# Varying a minibinder against a Myxococcia 2OG-Fe(II) oxygenase

The target is a 2OG-Fe(II) oxygenase, an oxidoreductase from Myxococcia.

Target sequence: MMIESPQVSQLAEGVFAVPNFLSAARCAELIAYAEKQGFEAAKVGSSGKHMKMEHLRNNARRIEDRPVLAQELWPALQPHVPDEYFGCRPNGLNERFRFYRYREGERFGWHADGAYRRPNGEESIYTLLIYLNEGYVGGETSFKEVEVVPQTGLAVFFLHKKEHRGCELVEGVKYVLRSDIMATRPTWKR

Starting binder sequence: DDFFGIYPVLEFKSGKRISLSIKELFERFKKVFPKEGENVSFEDFLENFDKYMDLLSKKEKLVQ

Predicted structure:
């Protein structure tokens, strides 16, 4: 009997990878869903006007709350996540998912991520990326000291503070699913 | 908002790097351009982000 055991790898301090986290079939379903629903440019402000921030990024995205997906993915991810970070204990995923699509010439410049804080005091500590496809040219995720070559179903999670970028897609199309790993705060930090 | 959870990295031609929230970038713009910044609201900054980032990049000698 063959037992398949996904293994977490630490690629750099605060950067972790889980190969084959999602099946190719599941990734294809998520891509098809996102394309059917549509991608859109970023919005800013109360006026509802669309704004472009080309200095920062020019890829497309779709933002959608998907609590059922978060509940599906967390139990599969949890065994690979460190038990704590400075007293904060991971306990779930942000239900607000972002689907990113990169076409030729599109990229996401160097940045760090902000935390999401729930009204109940939970706060995210890791960004989670799941690469939904492969076979394109370019589109690596770069950190200062390591570069991730996307593979279908690869999950990468990293501390929000880690500077990273989505490298320019040269040929093909790239799809990424993003969430955050949520954590409880320890009582002594209040 | 798509942009409030993102901390762009400014890289100076000297090699120095800092990461700032969009709001901190706005405050930095007003500090670097005090006269022009008096007439720029945060919403104007967001609506014309690339314009203001071009100005900031040239003035502060950032890597593009």
């Amino acid at each position: 009997m063959m037992i398949e055991s996904p293994q977490v790898s630490q690629l750099a301090e605060g950067v972790f990878a889980v190969p084959n986290f999602l099946s190719a079939a599941r990734c294809a379903e998520l891509i098809a869903y996102a394309e059917k629903q549509g991608f859109e440019a970023a919005k800013v402000g109360s006026s509802g006007k669309h704004m472009k921030m080309e200095h920062l990024r020019n890829n497309a995205r779709r933002i959608e709350d998907r609590p059922v997906l978060a509940q599906e993915l967390w139990p599969a991810l949890q065994p690979h996540v460190p038990d704590e970070y400075f007293g904060c204990r991971p306990n779930g995923l942000n239900e607000r998912f972002r689907f990113y699509r990169y076409r030729e010439g599109e990229r996401f410049g160097w940045h760090a991520d902000g935390a999401y804080r729930r009204p109940n005091g939970e706060e995210s500590i890791y960004t989670l990326l799941i690469y939904l496809n492969e076979g394109y040219v370019g589109g690596e995720t770069s950190f200062k000291e390591v570069e991730v070559v996307p593979q279908t179903g690869l999950a990468v999670f990293f501390l929000h503070k880690k500077e990273h970028r989505g490298c320019e897609l040269v040929e093909g199309v790239k799809y990424v699913l993003r969430s955050d790993i949520m954590a409880t705060r320890p009582t002594w930090k209040r | 908002d798509d942009f409030f959870g993102i901390y762009p990295v400014l890289e100076f031609k000297s090699g120095k790097r800092i990461s700032l929230s969009i709001k901190e970038l706005f405050e930095r713009f007003k500090k670097v351009f005090p006269k022009e910044g008096e007439n720029v609201s945060f919403e104007d900054f967001l609506e014309n982000f690339d314009k203001y980032m071009d100005l900031l990049s040239k003035k502060e000698k950032l890597v593009q």

Every structure and binding outcome here is a computed prediction, not a measurement.

1. The first variant is V9Y+D54S. V9, in the binder's first strand, makes a backbone hydrogen bond with target W110 and rests against target W110, H111 and E163. D54, in the binder's third helix, hydrogen-bonds to target H55. The variant ranks far lower than the starting design, which remains the parent sequence. The binder can no longer be placed reliably on the target. A bulky tyrosine may not fit where valine sits, though the two changes are not tested separately.

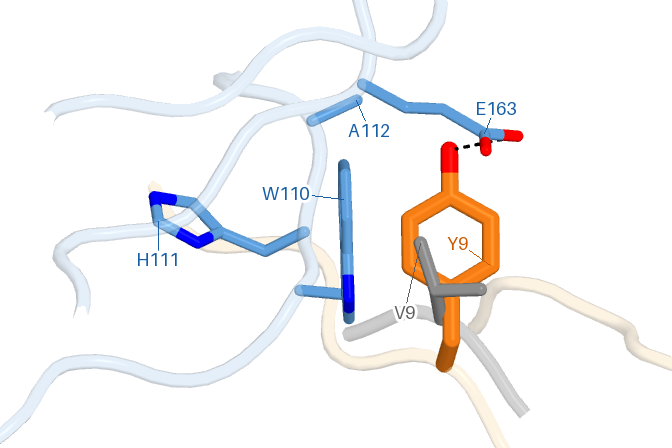
V9Y beside target W110, H111, A112 and E163, with the old side chain in gray, the new one in orange and target residues in blue. Throughout, dashed lines are the polar contacts of just the one model drawn; the text follows the consensus of the predictions, so the two can differ.

2. E43D shortens an acidic side chain in the binder's third helix that has no consistent contact with the target. The ranking is about level, and the parent sequence keeps E43. Aspartate finds no lasting partner either, so the length of this side chain probably matters little to the interface.

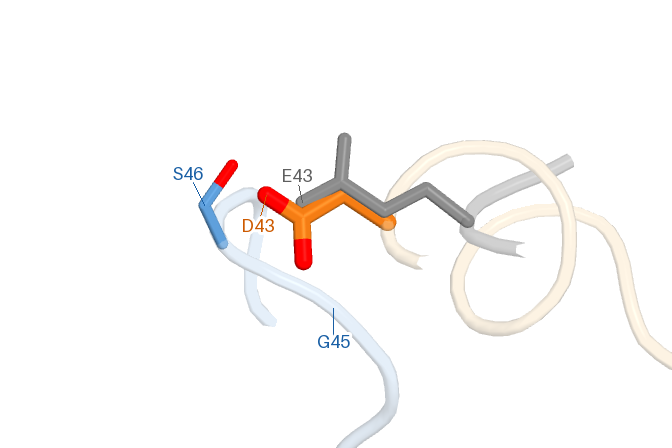
E43D, shown with target G45 and S46.

3. G5Q+S19V alters the binder's opening loop and second strand. G5 makes a backbone hydrogen bond with target G114, while S19 has no regular partner on the target. This variant ranks higher and becomes the parent sequence. Q5 preserves the backbone bond, and V19 now lies against target E163. Valine favors strands and can cover the nonpolar stem of a glutamate, which may explain the gain, but neither change can be credited alone.

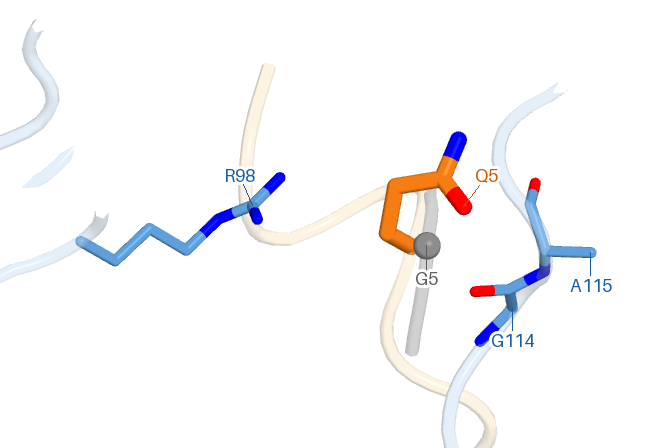
G5Q with target R98, G114 and A115.

4. M53S+D54A puts smaller side chains at neighboring positions in the binder's third helix. Both original residues meet target H55, M53 through packing and D54 through a hydrogen bond. The pair ranks far lower and is dropped. Neither replacement holds a target contact, and binder D50 loses its packing against target M53 and E54, along with its hydrogen bond to the E54 backbone. The backbone of binder E47 bonds to target H55 instead. The helix seems to shift when both supports are removed.

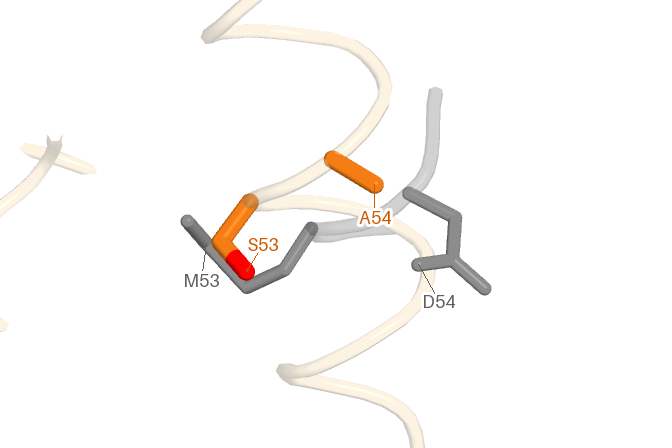
M53S+D54A, with the old binder overlaid on the new pose and no target residue near enough to draw.

5. F3I replaces an aromatic ring in the binder's opening loop with a branched aliphatic side chain. In the parent sequence, F3 leans on target M53. The change ranks higher and is carried forward. I3 touches the same methionine, so the contacts alone do not explain the improvement.

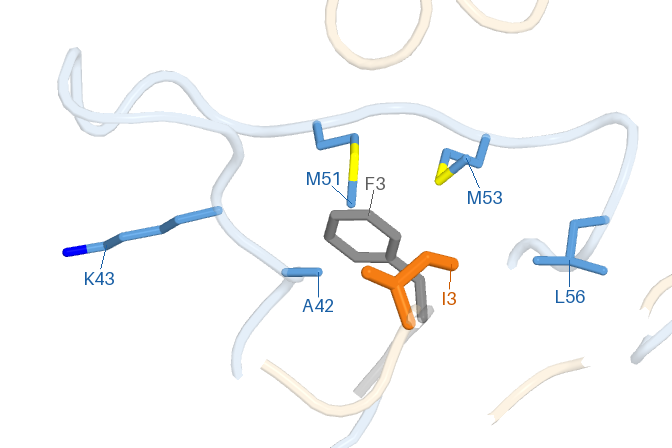
F3I among target A42, K43, M51, M53 and L56.

6. I22F enlarges a residue in the binder's first helix, where isoleucine only grazes target L56. The result ranks higher, and F22 joins the parent sequence. Its ring reaches target V44 and M53, probably covering a hydrophobic patch that isoleucine leaves open. The binder's N-terminus also rearranges. Binder D1 gains a backbone hydrogen bond with target G45, a salt bridge with R57 and packing against R98, while binder D2 gives up its contacts with target R57, I63 and R98.

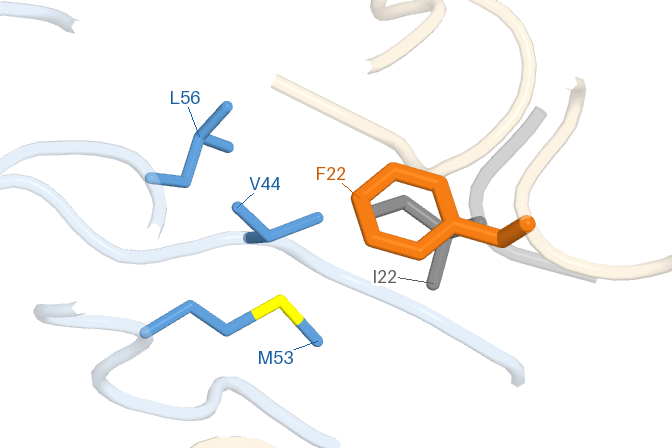
I22F next to target V44, M53 and L56.

7. I3E+F49Y adds a charge to the binder's opening loop and a hydroxyl to its third helix. I3 by now makes a backbone hydrogen bond with target G45 and touches S46, while F49 sits against target M53 and H55. This combination ranks far lower, and neither change is kept. Y49 retains the same partners, but E3 forms salt bridges with target R57 and R61, and binder D1 loses its bridges to both, as well as its bond to G45. Binder I6 and F22 pick up contacts with target F108 and L56, respectively. The new acid plausibly displaces D1 by competing for the arginines, although a cost from the tyrosine cannot be excluded.

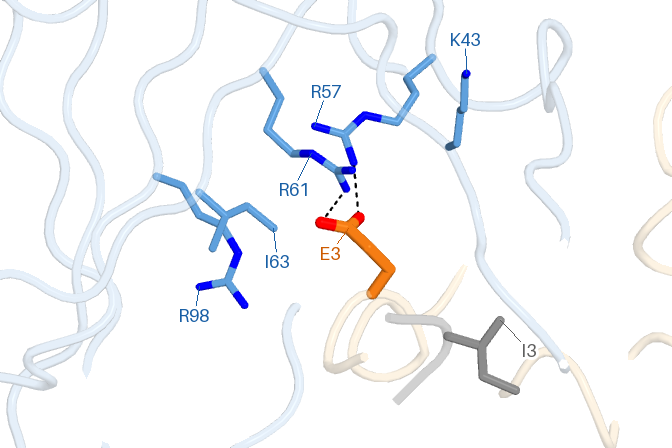
I3E with target K43, R57, R61, I63 and R98, the old binder overlaid on the new pose.

8. Y7F removes a hydroxyl from the binder's first strand. Y7 pairs its backbone with target A112 and lies along target A112, D113 and G114. The variant ranks about the same, so tyrosine stays. F7 reproduces all these contacts, and binder D1 adds a hydrogen bond to target Y100. The ring and backbone appear to do the work at this position, with little need for the hydroxyl.

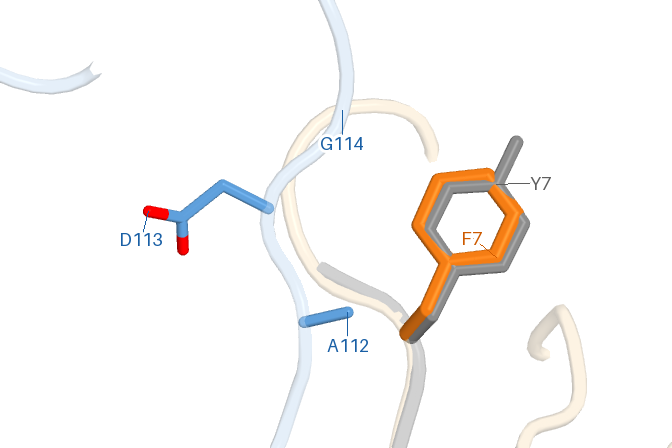
Y7F alongside target A112, D113 and G114.

9. D2I exchanges an acid near the binder's N-terminus for a hydrophobic residue. In the parent sequence, D2 only brushes target V44 and G45. The variant ranks far lower and is set aside. I2 makes no lasting contact, and its neighbor D1 loses the backbone bond to target G45 and the salt bridges to target R57 and R61. D2 may therefore matter indirectly, by shaping the loop or by adding negative charge near the target's arginines.

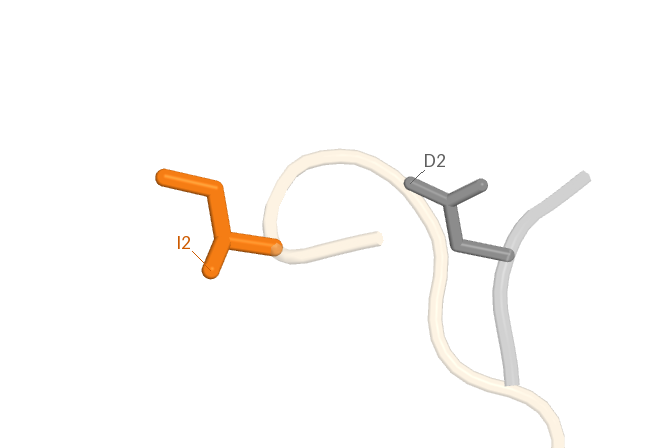
D2I, with the old binder superimposed on the new pose and no target residue within drawing distance.

10. D54K reverses a charge in the binder's third helix, where D54 now makes only glancing contact with target H55. The ranking hardly moves, and the parent sequence is unchanged. Lysine meets H55 just as lightly, while binder D50 comes close to the like-charged target E54. Position 54 seems too peripheral in this pose for its charge to count for much.

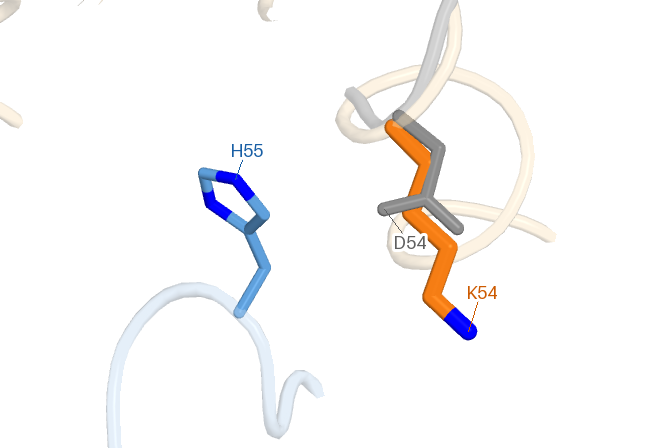
D54K near target H55.

11. I6T places a smaller, polar side chain in the binder's first strand, where isoleucine nestles against target L56 and H111. It ranks lower, and I6 is retained. Threonine still touches both residues and also meets target F108. At the N-terminus, binder D2 gains salt bridges with target R61 and R98, while binder D1 loses its bond to G45, its bridge to R57 and its packing on R98. A hydroxyl probably suits the largely nonpolar surroundings of position 6 poorly, and the loop rearrangement may add to the cost.

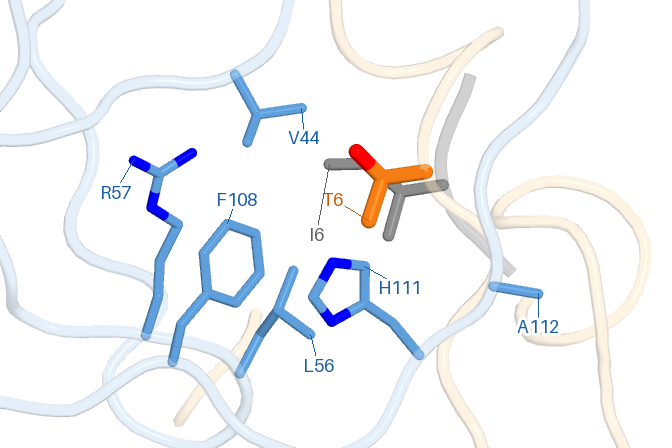
I6T amid target V44, L56, R57, F108, H111 and A112.

12. D54Y puts a large aromatic residue in place of the binder aspartate that skims target H55. Variant and parent sequence rank roughly alike, and the change is not adopted. The tyrosine makes no consistent target contact, and binder D50 again sits near target E54. Extra bulk apparently offers nothing when it has no surface to settle on.

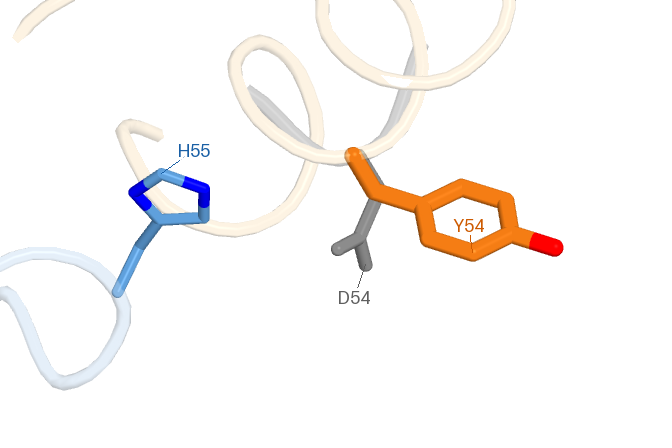
D54Y, shown with target H55.

13. Y7P introduces proline into the binder's first strand, where Y7 bonds to the backbone of target A112 and covers the stretch from A112 to G114. The variant ranks far lower and is discarded. The prediction gives no dependable arrangement of the complex. Proline lacks a backbone amide hydrogen and restricts the shape of the chain, so it likely disrupts strand pairing as well as removing the ring that tyrosine and phenylalanine share.

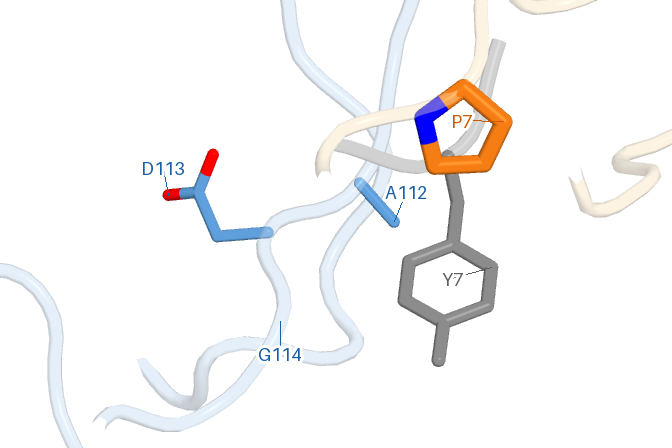
Y7P with target A112, D113 and G114, the variant overlaid on the earlier design's pose.

14. E47Q neutralizes a residue in the binder's third helix that forms a salt bridge with target K49 and rests on target M51. There is little difference in rank, and E47 stays. Glutamine loses the salt bridge but keeps the M51 contact, while binder D1 gains a hydrogen bond to target Y100 and binder I3 reaches target V44. The charge at position 47 thus looks dispensable, at least while the packing survives.

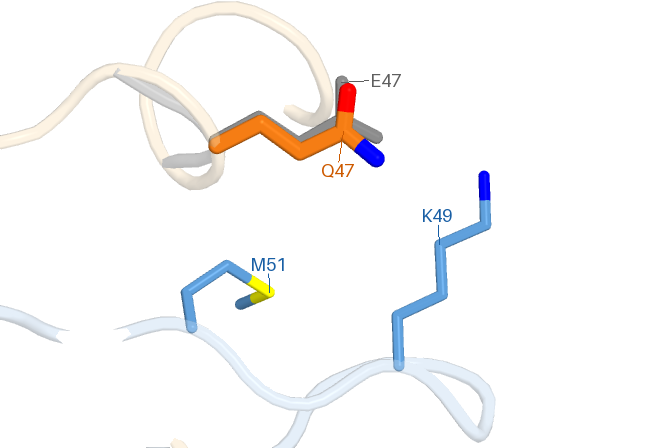
E47Q beside target K49 and M51.

15. F33L+D54K combines a change in a binder loop with the charge reversal in the third helix. F33 has no persistent target contact, and D54 lightly touches target H55. Together they rank about level with the parent sequence, which is kept. Neither new residue engages the target steadily. Binder I3 gains contact with target V44, and binder D50 approaches target E54. Both changed positions seem to lie outside the working core of the interface.

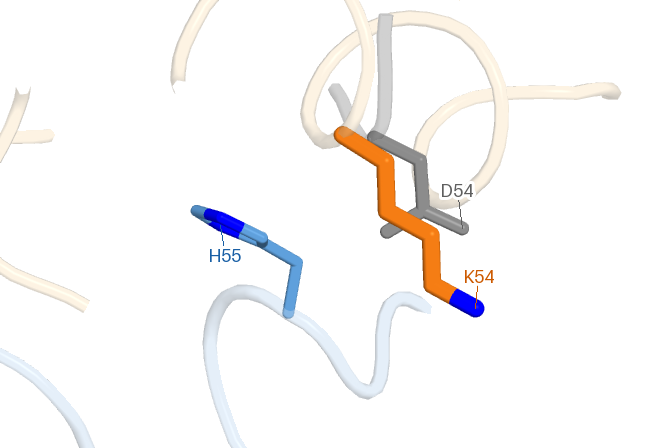
The D54K change of this pair, with target H55.

16. E47N substitutes a shorter, neutral side chain for the binder glutamate that pairs with target K49 and lies against M51. This one ranks lower and is not taken forward. Asparagine scarcely reaches either residue, though binder I3 again touches target V44. Since glutamine is also neutral and is tolerated, the likely cause is the lost length, and with it the packing against M51.

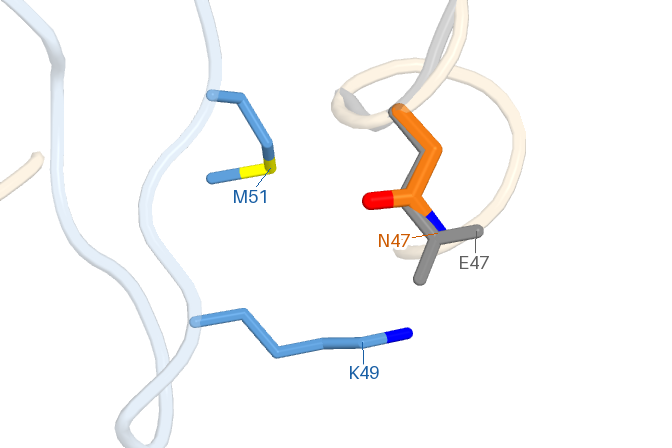
E47N with target K49 and M51.

17. V19E brings an acid into the binder's second strand, where valine sits against target E163. The variant ranks far lower, leaving V19 in place. E19 puts its negative charge close to that of E163, and repulsion is a likely reason for the drop. The N-terminus shifts too: binder D1 loses its bond to target G45, its bridge to R57 and its packing on R98, as binder D2 takes up contacts with target R61 and R98.

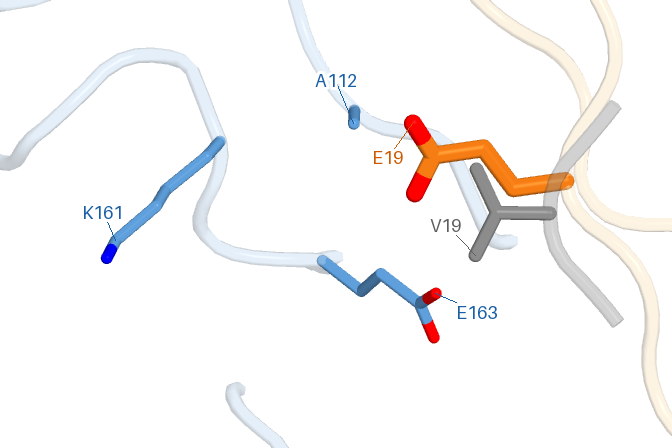
V19E near target A112, K161 and E163.

The best design overall carries F3I+G5Q+S19V+I22F. It ranks far higher than the starting design, and its interface is predicted with confidence.

Final binder sequence: DDIFQIYPVLEFKSGKRIVLSFKELFERFKKVFPKEGENVSFEDFLENFDKYMDLLSKKEKLVQ

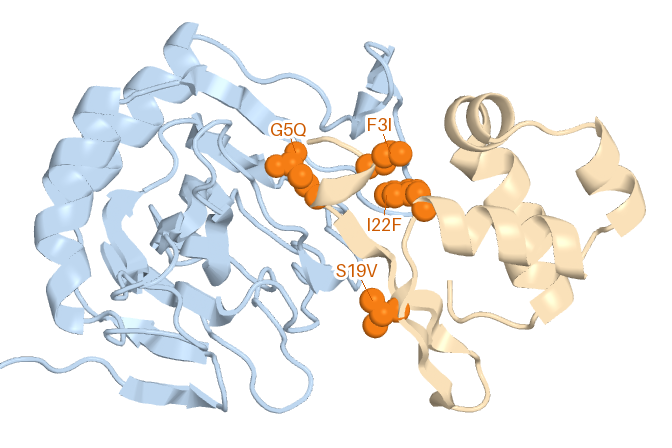
The whole final complex, with the target in pale blue, the binder in pale orange and the side chains that differ from the start as orange spheres.

For this target, the predictions favor a binder that pairs backbone to backbone with target W110, A112 and G114, through binder positions 9, 7 and 5. Position 7 does well with an aromatic ring, either tyrosine or phenylalanine, and position 6 prefers hydrophobic isoleucine to threonine. Valine is the safer choice at position 9, although the evidence against tyrosine comes from a double change. Beside target E163, the favored design offers a salt bridge from R17 and an uncharged valine at position 19.

The predictions also favor an acidic N-terminus, with binder D1 facing target R57, R61 and R98, aspartate kept at position 2 and isoleucine at position 3. The target surface around V44, M51, M53 and H55 is best met by large nonpolar side chains: phenylalanine at binder position 22, together with binder L46, F49 and M53. Binder D50 adds hydrogen bonds to the backbone of target E54 and H55, and position 47 appears to need the reach of glutamate or glutamine more than a charge.

Binder positions 33, 43 and 54 offer no predicted gain with the substitutions tried. The changes expected to weaken binding are proline in the paired strand, an acid facing target E163, threonine at position 6, isoleucine in place of D2, a shorter side chain at position 47, and trimming binder M53 and D54 together. An extra acid at position 3 is probably best avoided too, since it appears to compete with D1 for the target's arginines.